The target was a helix-turn-helix transcriptional regulator from Bacillota.

Target sequence: MKPRTWLKDYRSHFNYTQNDMAELLGIAVTTYASYEQGHRTPKVSSAKRYAQKMNINWSYFFTDDVRISYHNNKKEVTA

Starting antibody Fv, numbered sequentially along each chain: VH: QVQLQESGPGLVAPSQSLSITCTVSGFSLTQYIINWVRQPPGKGLEWLGMINQFGKTSYNSALKSRLSISKDNSKSQVFLKMNSLHTDDTARYYCARLDLFYFVYWGQGTTLTVSS VL: DIVLTQSPASLSASVGETVTITCRASGNIYGILAWYQQKQGKSPQLLVYSASNLADGVPSRFSGSGSGTQYSLKINSLQPEDFGSYYCQHLSSPITTFGGGTKLEIK

Computed backbone of the complex, before any changes:
Amino acid sequence: MKPRTWLKDYRSHFNYTQNDMAELLGIAVTTYASYEQGHRTPKVSSAKRYAQKMNINWSYFFTDDVRISYHNNKKEVTA
Amino acid sequence: QVQLQESGPGLVAPSQSLSITCTVSGFSLTQYIINWVRQPPGKGLEWLGMINQFGKTSYNSALKSRLSISKDNSKSQVFLKMNSLHTDDTARYYCARLDLFYFVYWGQGTTLTVSS
Amino acid sequence: DIVLTQSPASLSASVGETVTITCRASGNIYGILAWYQQKQGKSPQLLVYSASNLADGVPSRFSGSGSGTQYSLKINSLQPEDFGSYYCQHLSSPITTFGGGTKLEIK
């Protein structure tokens, strides 16, 4: 499983810990850590909810070697 | 109607300490990051620091030893404290809300003059 | 740390002219760049976010472009209300940096 380094990069912009990210997304910290480490992948419906809260493209959770484009912010991720 | 409003002492003597309050309305400090930015007369914008939703802070490295940012979520207030003031600290001080990576909402700013 | 270098520092232009202001980053900033307009005595106002997206209410005569380390703000057909100062801004982990600014004056 390949770590999702883009998640760590994202949270560092705001000085968030993994626990802070877990609280932001409404999930257990162990669940968030597993997503960041690449051990687990969220379901599409969950990824869309997380991406909306993060103002990112939800497809990043399913993409290898993500280089986040913040040009594609919250307008592409709607409920 | 997101609003931010700064208030401070206006005039302080050198070597004294500054405390400026940013009062916010229309949103919760538990959901948004607040940044402080200053602008000396006739000069550019200088970022001072931020406080995130979880109370974690980050500061301009050149000023870090003199700065402290804190907040009171229940009062919707963010506080900027700066010690050991110099005349070079004379500036307009702004608070601004971070939306993603950018500042959409700014306060009107409050002027601090440091003069003997 | 990322340093943003704006040029020119000041610029005189006439109404109706087209001007371009540049912002160079000391390293790749991946399009995480904003432009702000500040009129005399007022707070800064967001013009462009994510390098090329116009903020709500900003006239289409403004446009942002660039990638990597090189970014530009273009103002077509200058209007009297466009004179003032312009700043670029970047947020990188978790330090915010502003460019030195560009003062746009009426000729």

Every structure and binding effect here was predicted by computation, and none was measured.

## Mutant 1

We begin with heavy-chain Ile33Met and light-chain Asn53Asp. Their predicted effect on target engagement was a large reduction from the baseline, our starting design.

Ile33, in CDR-H1, had rested against the target's Phe14 and Tyr16, while Asn53, in CDR-L2, only grazed its His71. The mutant could not be placed reliably on the target. Perhaps flexible methionine fitted those rings less well than branched isoleucine, but the new negative charge could also have been responsible.

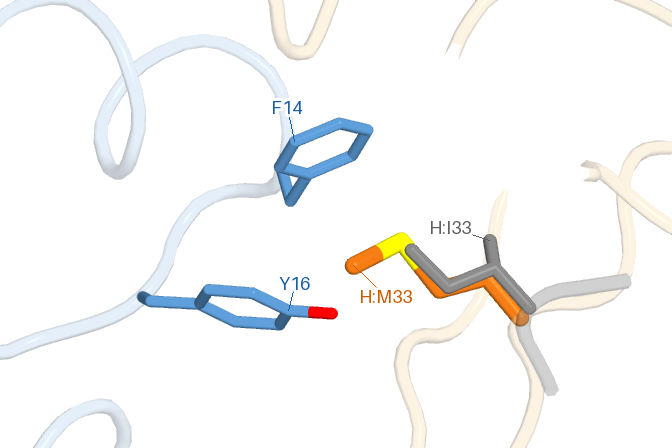
Heavy-chain Ile33Met laid onto the baseline's pose by target Phe14 and Tyr16, with the old side chain gray, the new one orange and the target's residues blue. Only one of the repeated predictions is pictured each time, with dashes for its possible hydrogen bonds; only those that persist from model to model count as bonds in the text.

## Mutant 2

Next came heavy-chain Phe101Ser with light-chain Ser93Thr. Of the two designs, the baseline was by far the better predicted binder.

Phe101, in CDR-H3, had lain against the target's His13, Phe14 and Tyr70, bridging a helix and a loop far apart in sequence. Ser93, in CDR-L3, had hydrogen-bonded to target Ser12. No dependable pose emerged. Since threonine keeps a hydroxyl, I would suspect the missing ring first.

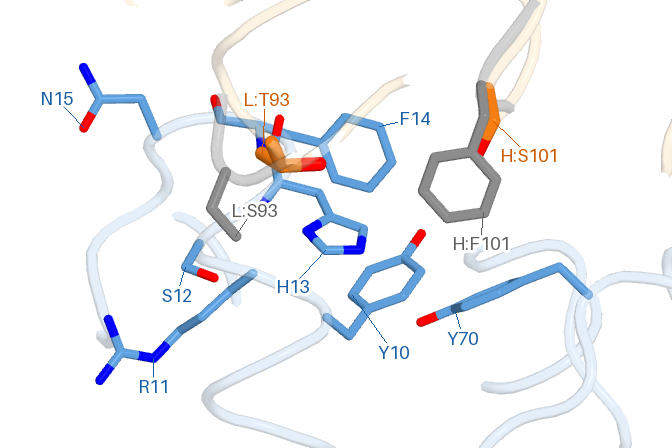
Heavy-chain Phe101Ser and light-chain Ser93Thr laid onto the baseline's pose, near target Ser12, His13, Phe14 and Tyr70.

## Mutant 3

Following heavy-chain Phe101Val and light-chain Ser93Asp, the target was expected to be bound far worse than by the baseline.

Again the complex was too uncertain to read. Valine is hydrophobic, but probably too short to span the target's His13, Phe14 and Tyr70. Bear in mind, though, that aspartate also brought a charge to a position that had bonded to target Ser12.

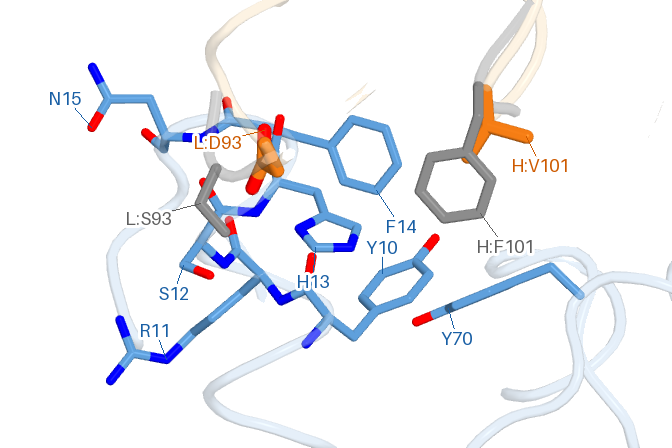
Heavy-chain Phe101Val and light-chain Ser93Asp laid onto the baseline's pose, near target Ser12, His13, Phe14 and Tyr70.

## Mutant 4

Under heavy-chain Met50Tyr and light-chain Ile32Tyr, predicted affinity fell steeply.

Met50, in CDR-H2, had just brushed the target's Phe14 and Asn15, and Ile32, in CDR-L1, had leaned on its Tyr70. Either bulky ring may have crowded the interface, but without a trustworthy pose we cannot tell.

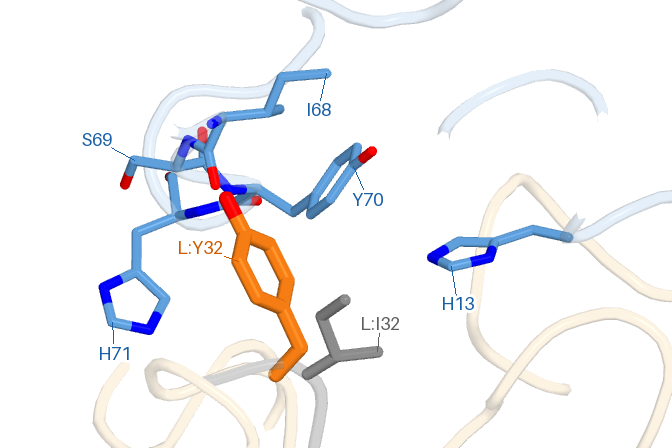
Light-chain Ile32Tyr laid onto the baseline's pose, near target His13, Tyr70 and His71.

## Mutant 5

Light-chain Ser93Asn with Pro94Lys, compared with the baseline, was predicted to enhance affinity.

In CDR-L3, Ser93 had bonded to target Ser12, and Pro94 had sat against target His13, Phe14 and Asn15. Now the backbone of Asn93 hydrogen-bonded to His13. Lys94 bonded backbone to backbone with Ser12 and His13 and still touched Asn15, although heavy-chain Lys56 left that residue.

Proline has no backbone NH and restricts a loop's shape, so replacing it plausibly let CDR-L3 pair with the end of the target helix. Neither change was tested alone, and both went into the new baseline.

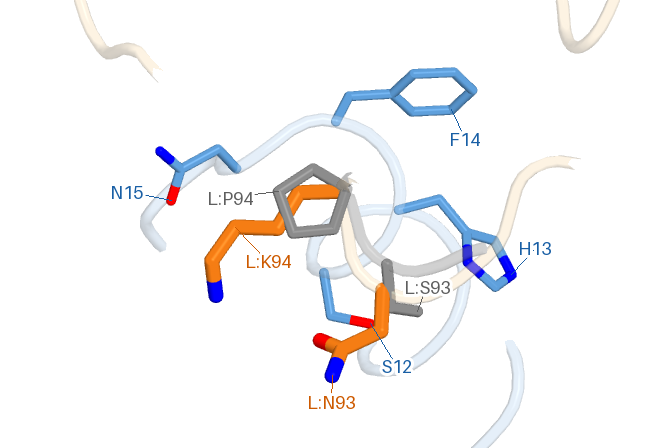
Light-chain Ser93Asn and Pro94Lys beside target Ser12, His13, Phe14 and Asn15.

## Mutant 6

With light-chain Asn93Tyr and Lys94His, computed target engagement was reduced relative to that baseline.

Tyr93 kept the backbone bond to target His13 and added packing there and on Ser12. His94 retained the contacts with His13 and Asn15 but lost the backbone bond to Ser12. Heavy-chain Lys56 returned to target Asn15, while heavy-chain Met50 left target Phe14. Neighbouring rings may have sat awkwardly in this loop.

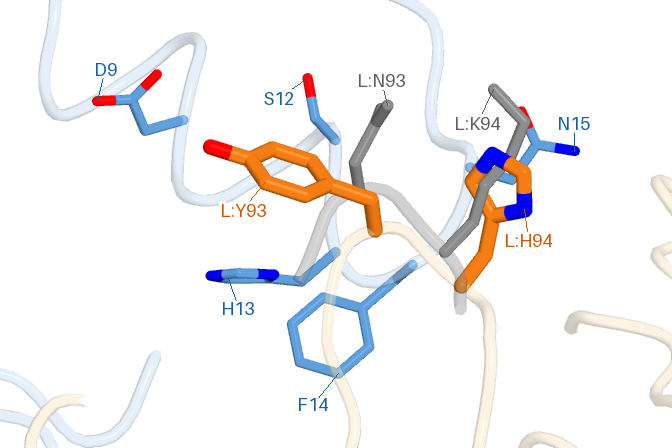
Light-chain Asn93Tyr and Lys94His beside target Ser12, His13, Phe14 and Asn15.

## Mutant 7

Between the baseline and the mutant carrying heavy-chain Phe101Tyr and light-chain Tyr49Met, neither was clearly the better predicted binder.

Tyr101 stayed against the target's His13 and Phe14 but gave up Tyr70. The framework's Tyr49 had made no lasting contact, whereas methionine lightly touched Tyr70. Heavy-chain Lys56 also regained target Asn15. Set beside serine and valine, this suggested that position 101 needed an aromatic ring. The baseline stayed.

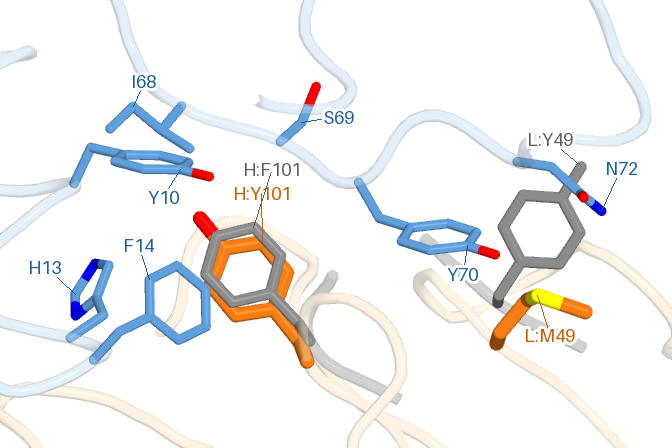
Heavy-chain Phe101Tyr and light-chain Tyr49Met near target His13, Phe14 and Tyr70.

## Mutant 8

After heavy-chain Lys56Ser and light-chain Lys94Ala, the target was predicted to be bound better than by the baseline.

Lys56, in CDR-H2, had formed a salt bridge with target Asp20; serine instead hydrogen-bonded to target Asn15. Ala94 kept the backbone bonds to target Ser12 and His13 and the packing on Asn15, so these evidently did not need lysine's side chain. Elsewhere, heavy-chain Met50 settled against Asn15, light-chain Tyr30 paired its backbone with target Tyr70, and light-chain Ser50 bonded to the backbone of target Asn73.

An exposed salt bridge often contributes little, and shedding the flexible lysines may have allowed a closer fit. The pair was carried forward together as our baseline.

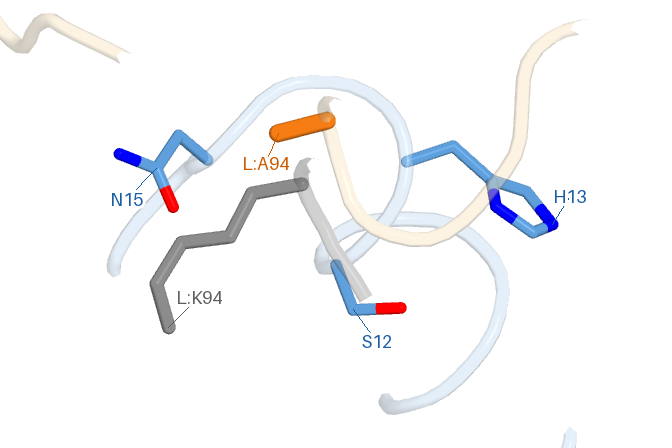
Light-chain Lys94Ala beside target Ser12, His13 and Asn15.

## Mutant 9

Under heavy-chain Phe54Gly and light-chain Ala51Val, modelled affinity dropped sharply.

Phe54, in CDR-H2, had covered the target's Tyr16, Asp20 and Glu23, and glycine kept only a faint touch on Asp20. Val51, in CDR-L2, pressed more fully on target His71 than alanine had, but light-chain Gly66 lost its bond to His71 and light-chain Ser50 its bond to target Asn73. Removing the broad ring was probably costly, and valine may have nudged the target loop.

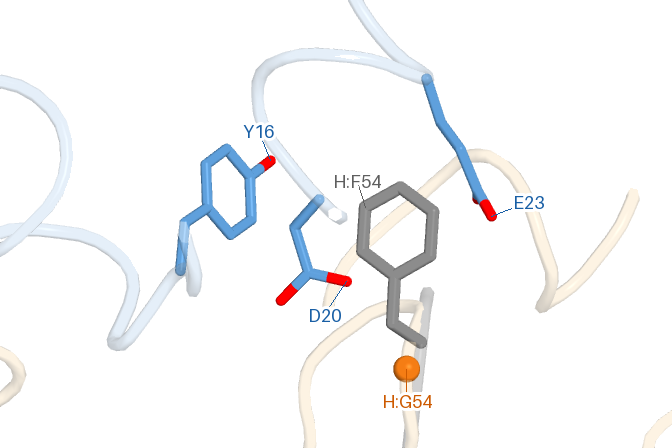
Heavy-chain Phe54Gly beside target Tyr16, Asp20 and Glu23.

## Mutant 10

Light-chain Leu91Phe with Ser92Arg was predicted to reduce affinity greatly compared with the baseline.

Both CDR-L3 residues had only skimmed the target. Now Phe91 packed against its His13 and Phe14, and Arg92 against His13. But the pose moved: heavy-chain Ile33 lost target Tyr16, and heavy-chain Met50 and Ser56 lost target Asn15. Extra bulk seemed to buy local contact at the heavy chain's expense.

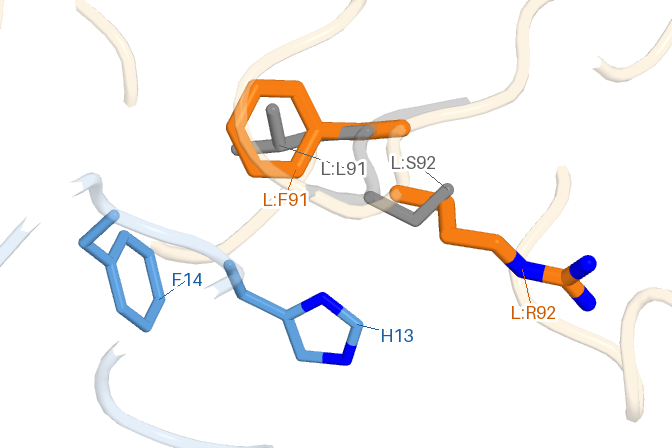
Light-chain Leu91Phe and Ser92Arg beside target His13 and Phe14.

## Mutant 11

The predicted effect of heavy-chain Leu100Gly and light-chain Ser50Lys was weaker engagement than the baseline's.

Leu100, in CDR-H3, had rested on target Asn55; glycine merely grazed target Phe14. Ser50, in CDR-L2, had nestled against target Asn72 and Asn73 and bonded to their backbone, whereas lysine lay on target Tyr70. Light-chain Tyr30, Asn53 and Gly66 also lost bonds to Tyr70, Asn73 and His71, respectively. A long side chain may have held this loop away, though the missing leucine could also have mattered.

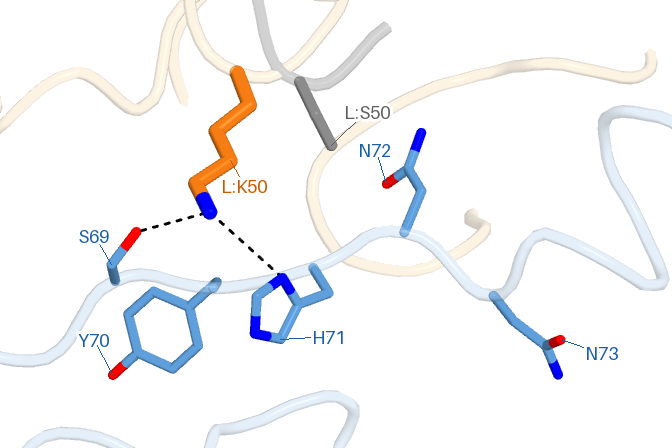
Light-chain Ser50Lys beside the target loop from Ser69 to Asn73.

## Mutant 12

Then came heavy-chain Met50Ile with light-chain Ile32Val. Of mutant and baseline, the baseline was much the stronger predicted binder.

Ile50 did not sustain methionine's contact with target Asn15. Val32 still met target Tyr70, yet light-chain Tyr30 lost its backbone bond there, and light-chain Ser50 and Asn53 lost their bonds to target Asn73. These positions had now fared badly with both larger and more compact residues, hinting at a close shape requirement in at least one.

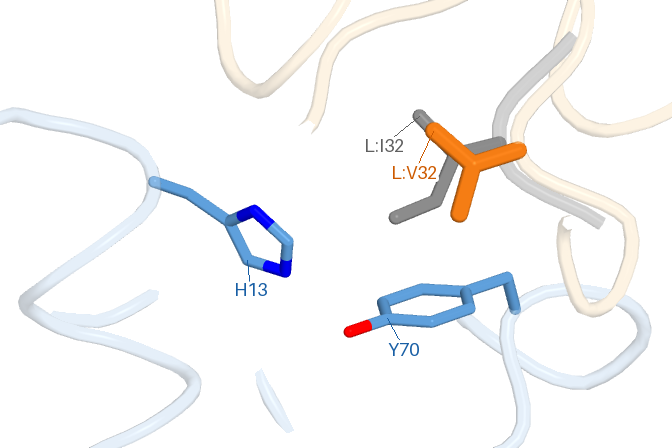
Light-chain Ile32Val near target His13 and Tyr70.

## Mutant 13

Following heavy-chain Phe54Leu and light-chain Ser92Asn, binding was expected to be far poorer than the baseline's.

The prediction offered no convincing complex. Ser92 had made only slight contact with target His13, while Phe54 had spread across target Tyr16, Asp20 and Glu23. Taken with the glycine mutant, this suggested that position 54 needed a flat ring rather than just something hydrophobic.

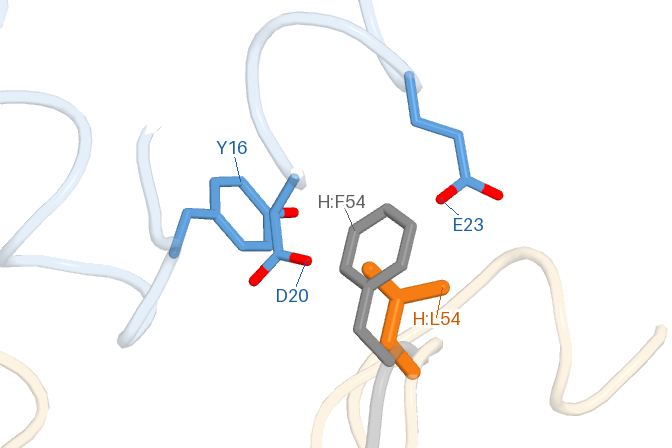
Heavy-chain Phe54Leu beside target Tyr16, Asp20 and Glu23.

## Mutant 14

Under heavy-chain Asn52Asp and Phe101Thr, computed affinity went down a long way.

Asn52, in CDR-H2, had bonded to the backbone of target Phe14 and Asn15 and touched Tyr16. Aspartate lacks the amide that can donate hydrogen bonds to backbone carbonyls, and threonine lacks the ring that had met target His13, Phe14 and Tyr70. Either loss could explain why no reliable pose appeared.

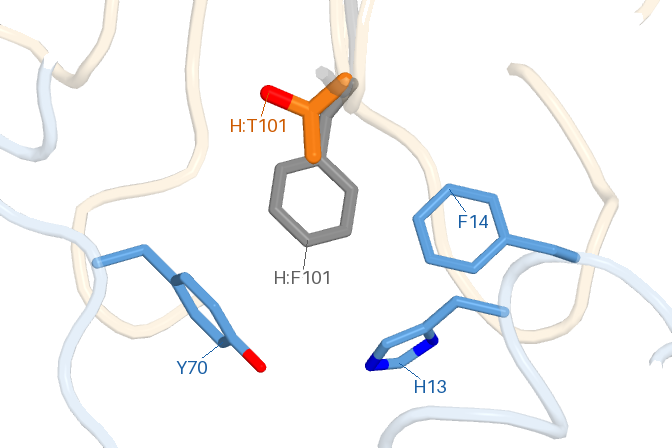
Heavy-chain Phe101Thr laid onto the baseline's pose, near target His13, Phe14 and Tyr70.

## Mutant 15

Light-chain Asn28Thr with Ser92Leu was predicted to roughly preserve the baseline's affinity.

Position 28, in CDR-L1, had no consistent target contact before or after, and Leu92 brushed target His13 just as serine had. Both seemed peripheral, which makes size at 92 alone an unlikely explanation for the earlier losses. Neither change was kept.

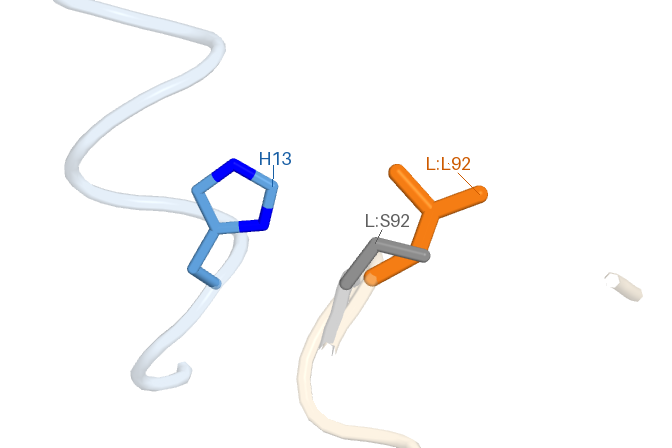
Light-chain Ser92Leu beside target His13.

## Mutant 16

With light-chain Ser52Leu and Asn93Tyr, predicted target engagement was comparable to the baseline's.

In CDR-L2, Leu52 traded a hydrogen bond to target Asn72 for packing on His71. Tyr93 replaced asparagine's bond to target Ser12 with packing on Ser12 and His13, keeping the backbone bond to His13. Light-chain Ser50 and Asn53 lost their bonds to target Asn73, and light-chain Ala94 its bond to Ser12. New packing may have offset these losses, so those bonds did not appear essential. The baseline stood.

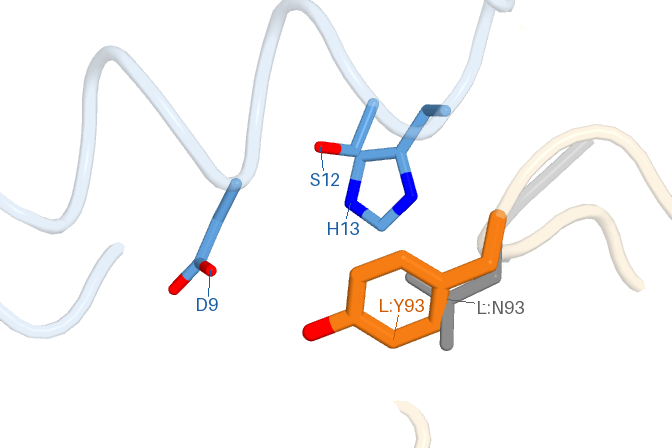
Light-chain Asn93Tyr beside target Asp9, Ser12 and His13.

## What the predictions favored

The best design was mutant 8, carrying heavy-chain Lys56Ser and light-chain Ser93Asn and Pro94Ala. It was predicted to bind far better than the start, with a confidently modelled interface.

Its sequence: VH: QVQLQESGPGLVAPSQSLSITCTVSGFSLTQYIINWVRQPPGKGLEWLGMINQFGSTSYNSALKSRLSISKDNSKSQVFLKMNSLHTDDTARYYCARLDLFYFVYWGQGTTLTVSS VL: DIVLTQSPASLSASVGETVTITCRASGNIYGILAWYQQKQGKSPQLLVYSASNLADGVPSRFSGSGSGTQYSLKINSLQPEDFGSYYCQHLSNAITTFGGGTKLEIK

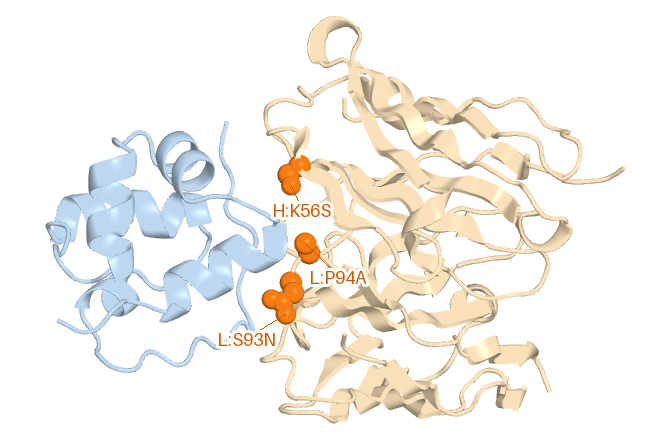
The whole final complex, with the target pale blue, the binder pale orange and side chains that differ from the start as orange spheres.

So what did this target want? Changes always came in pairs, so these assignments are inferences. Around the target's His13 to Tyr16, the predictions favored an aromatic ring at heavy-chain 101, which as phenylalanine also reached Tyr70, and phenylalanine at heavy-chain 54, extending to Asp20 and Glu23. They favored heavy-chain Ile33 and Met50 for packing, with neutral, polar Asn52 and Ser56 bonding around target Asn15. At light-chain 93 and 94, they favored backbone pairing with target Ser12 and His13, best seen with asparagine followed by alanine.

Along the target's Tyr70 to Asn73 loop, the predictions favored light-chain Ile32 against the ring and small residues at light-chain 50 and 51, leaving room for backbone hydrogen bonds. They argued against removing either heavy-chain ring, putting aspartate at heavy-chain 52, restoring proline at light-chain 94, or enlarging light-chain 91 and 92 together, where added contact came with a displaced pose.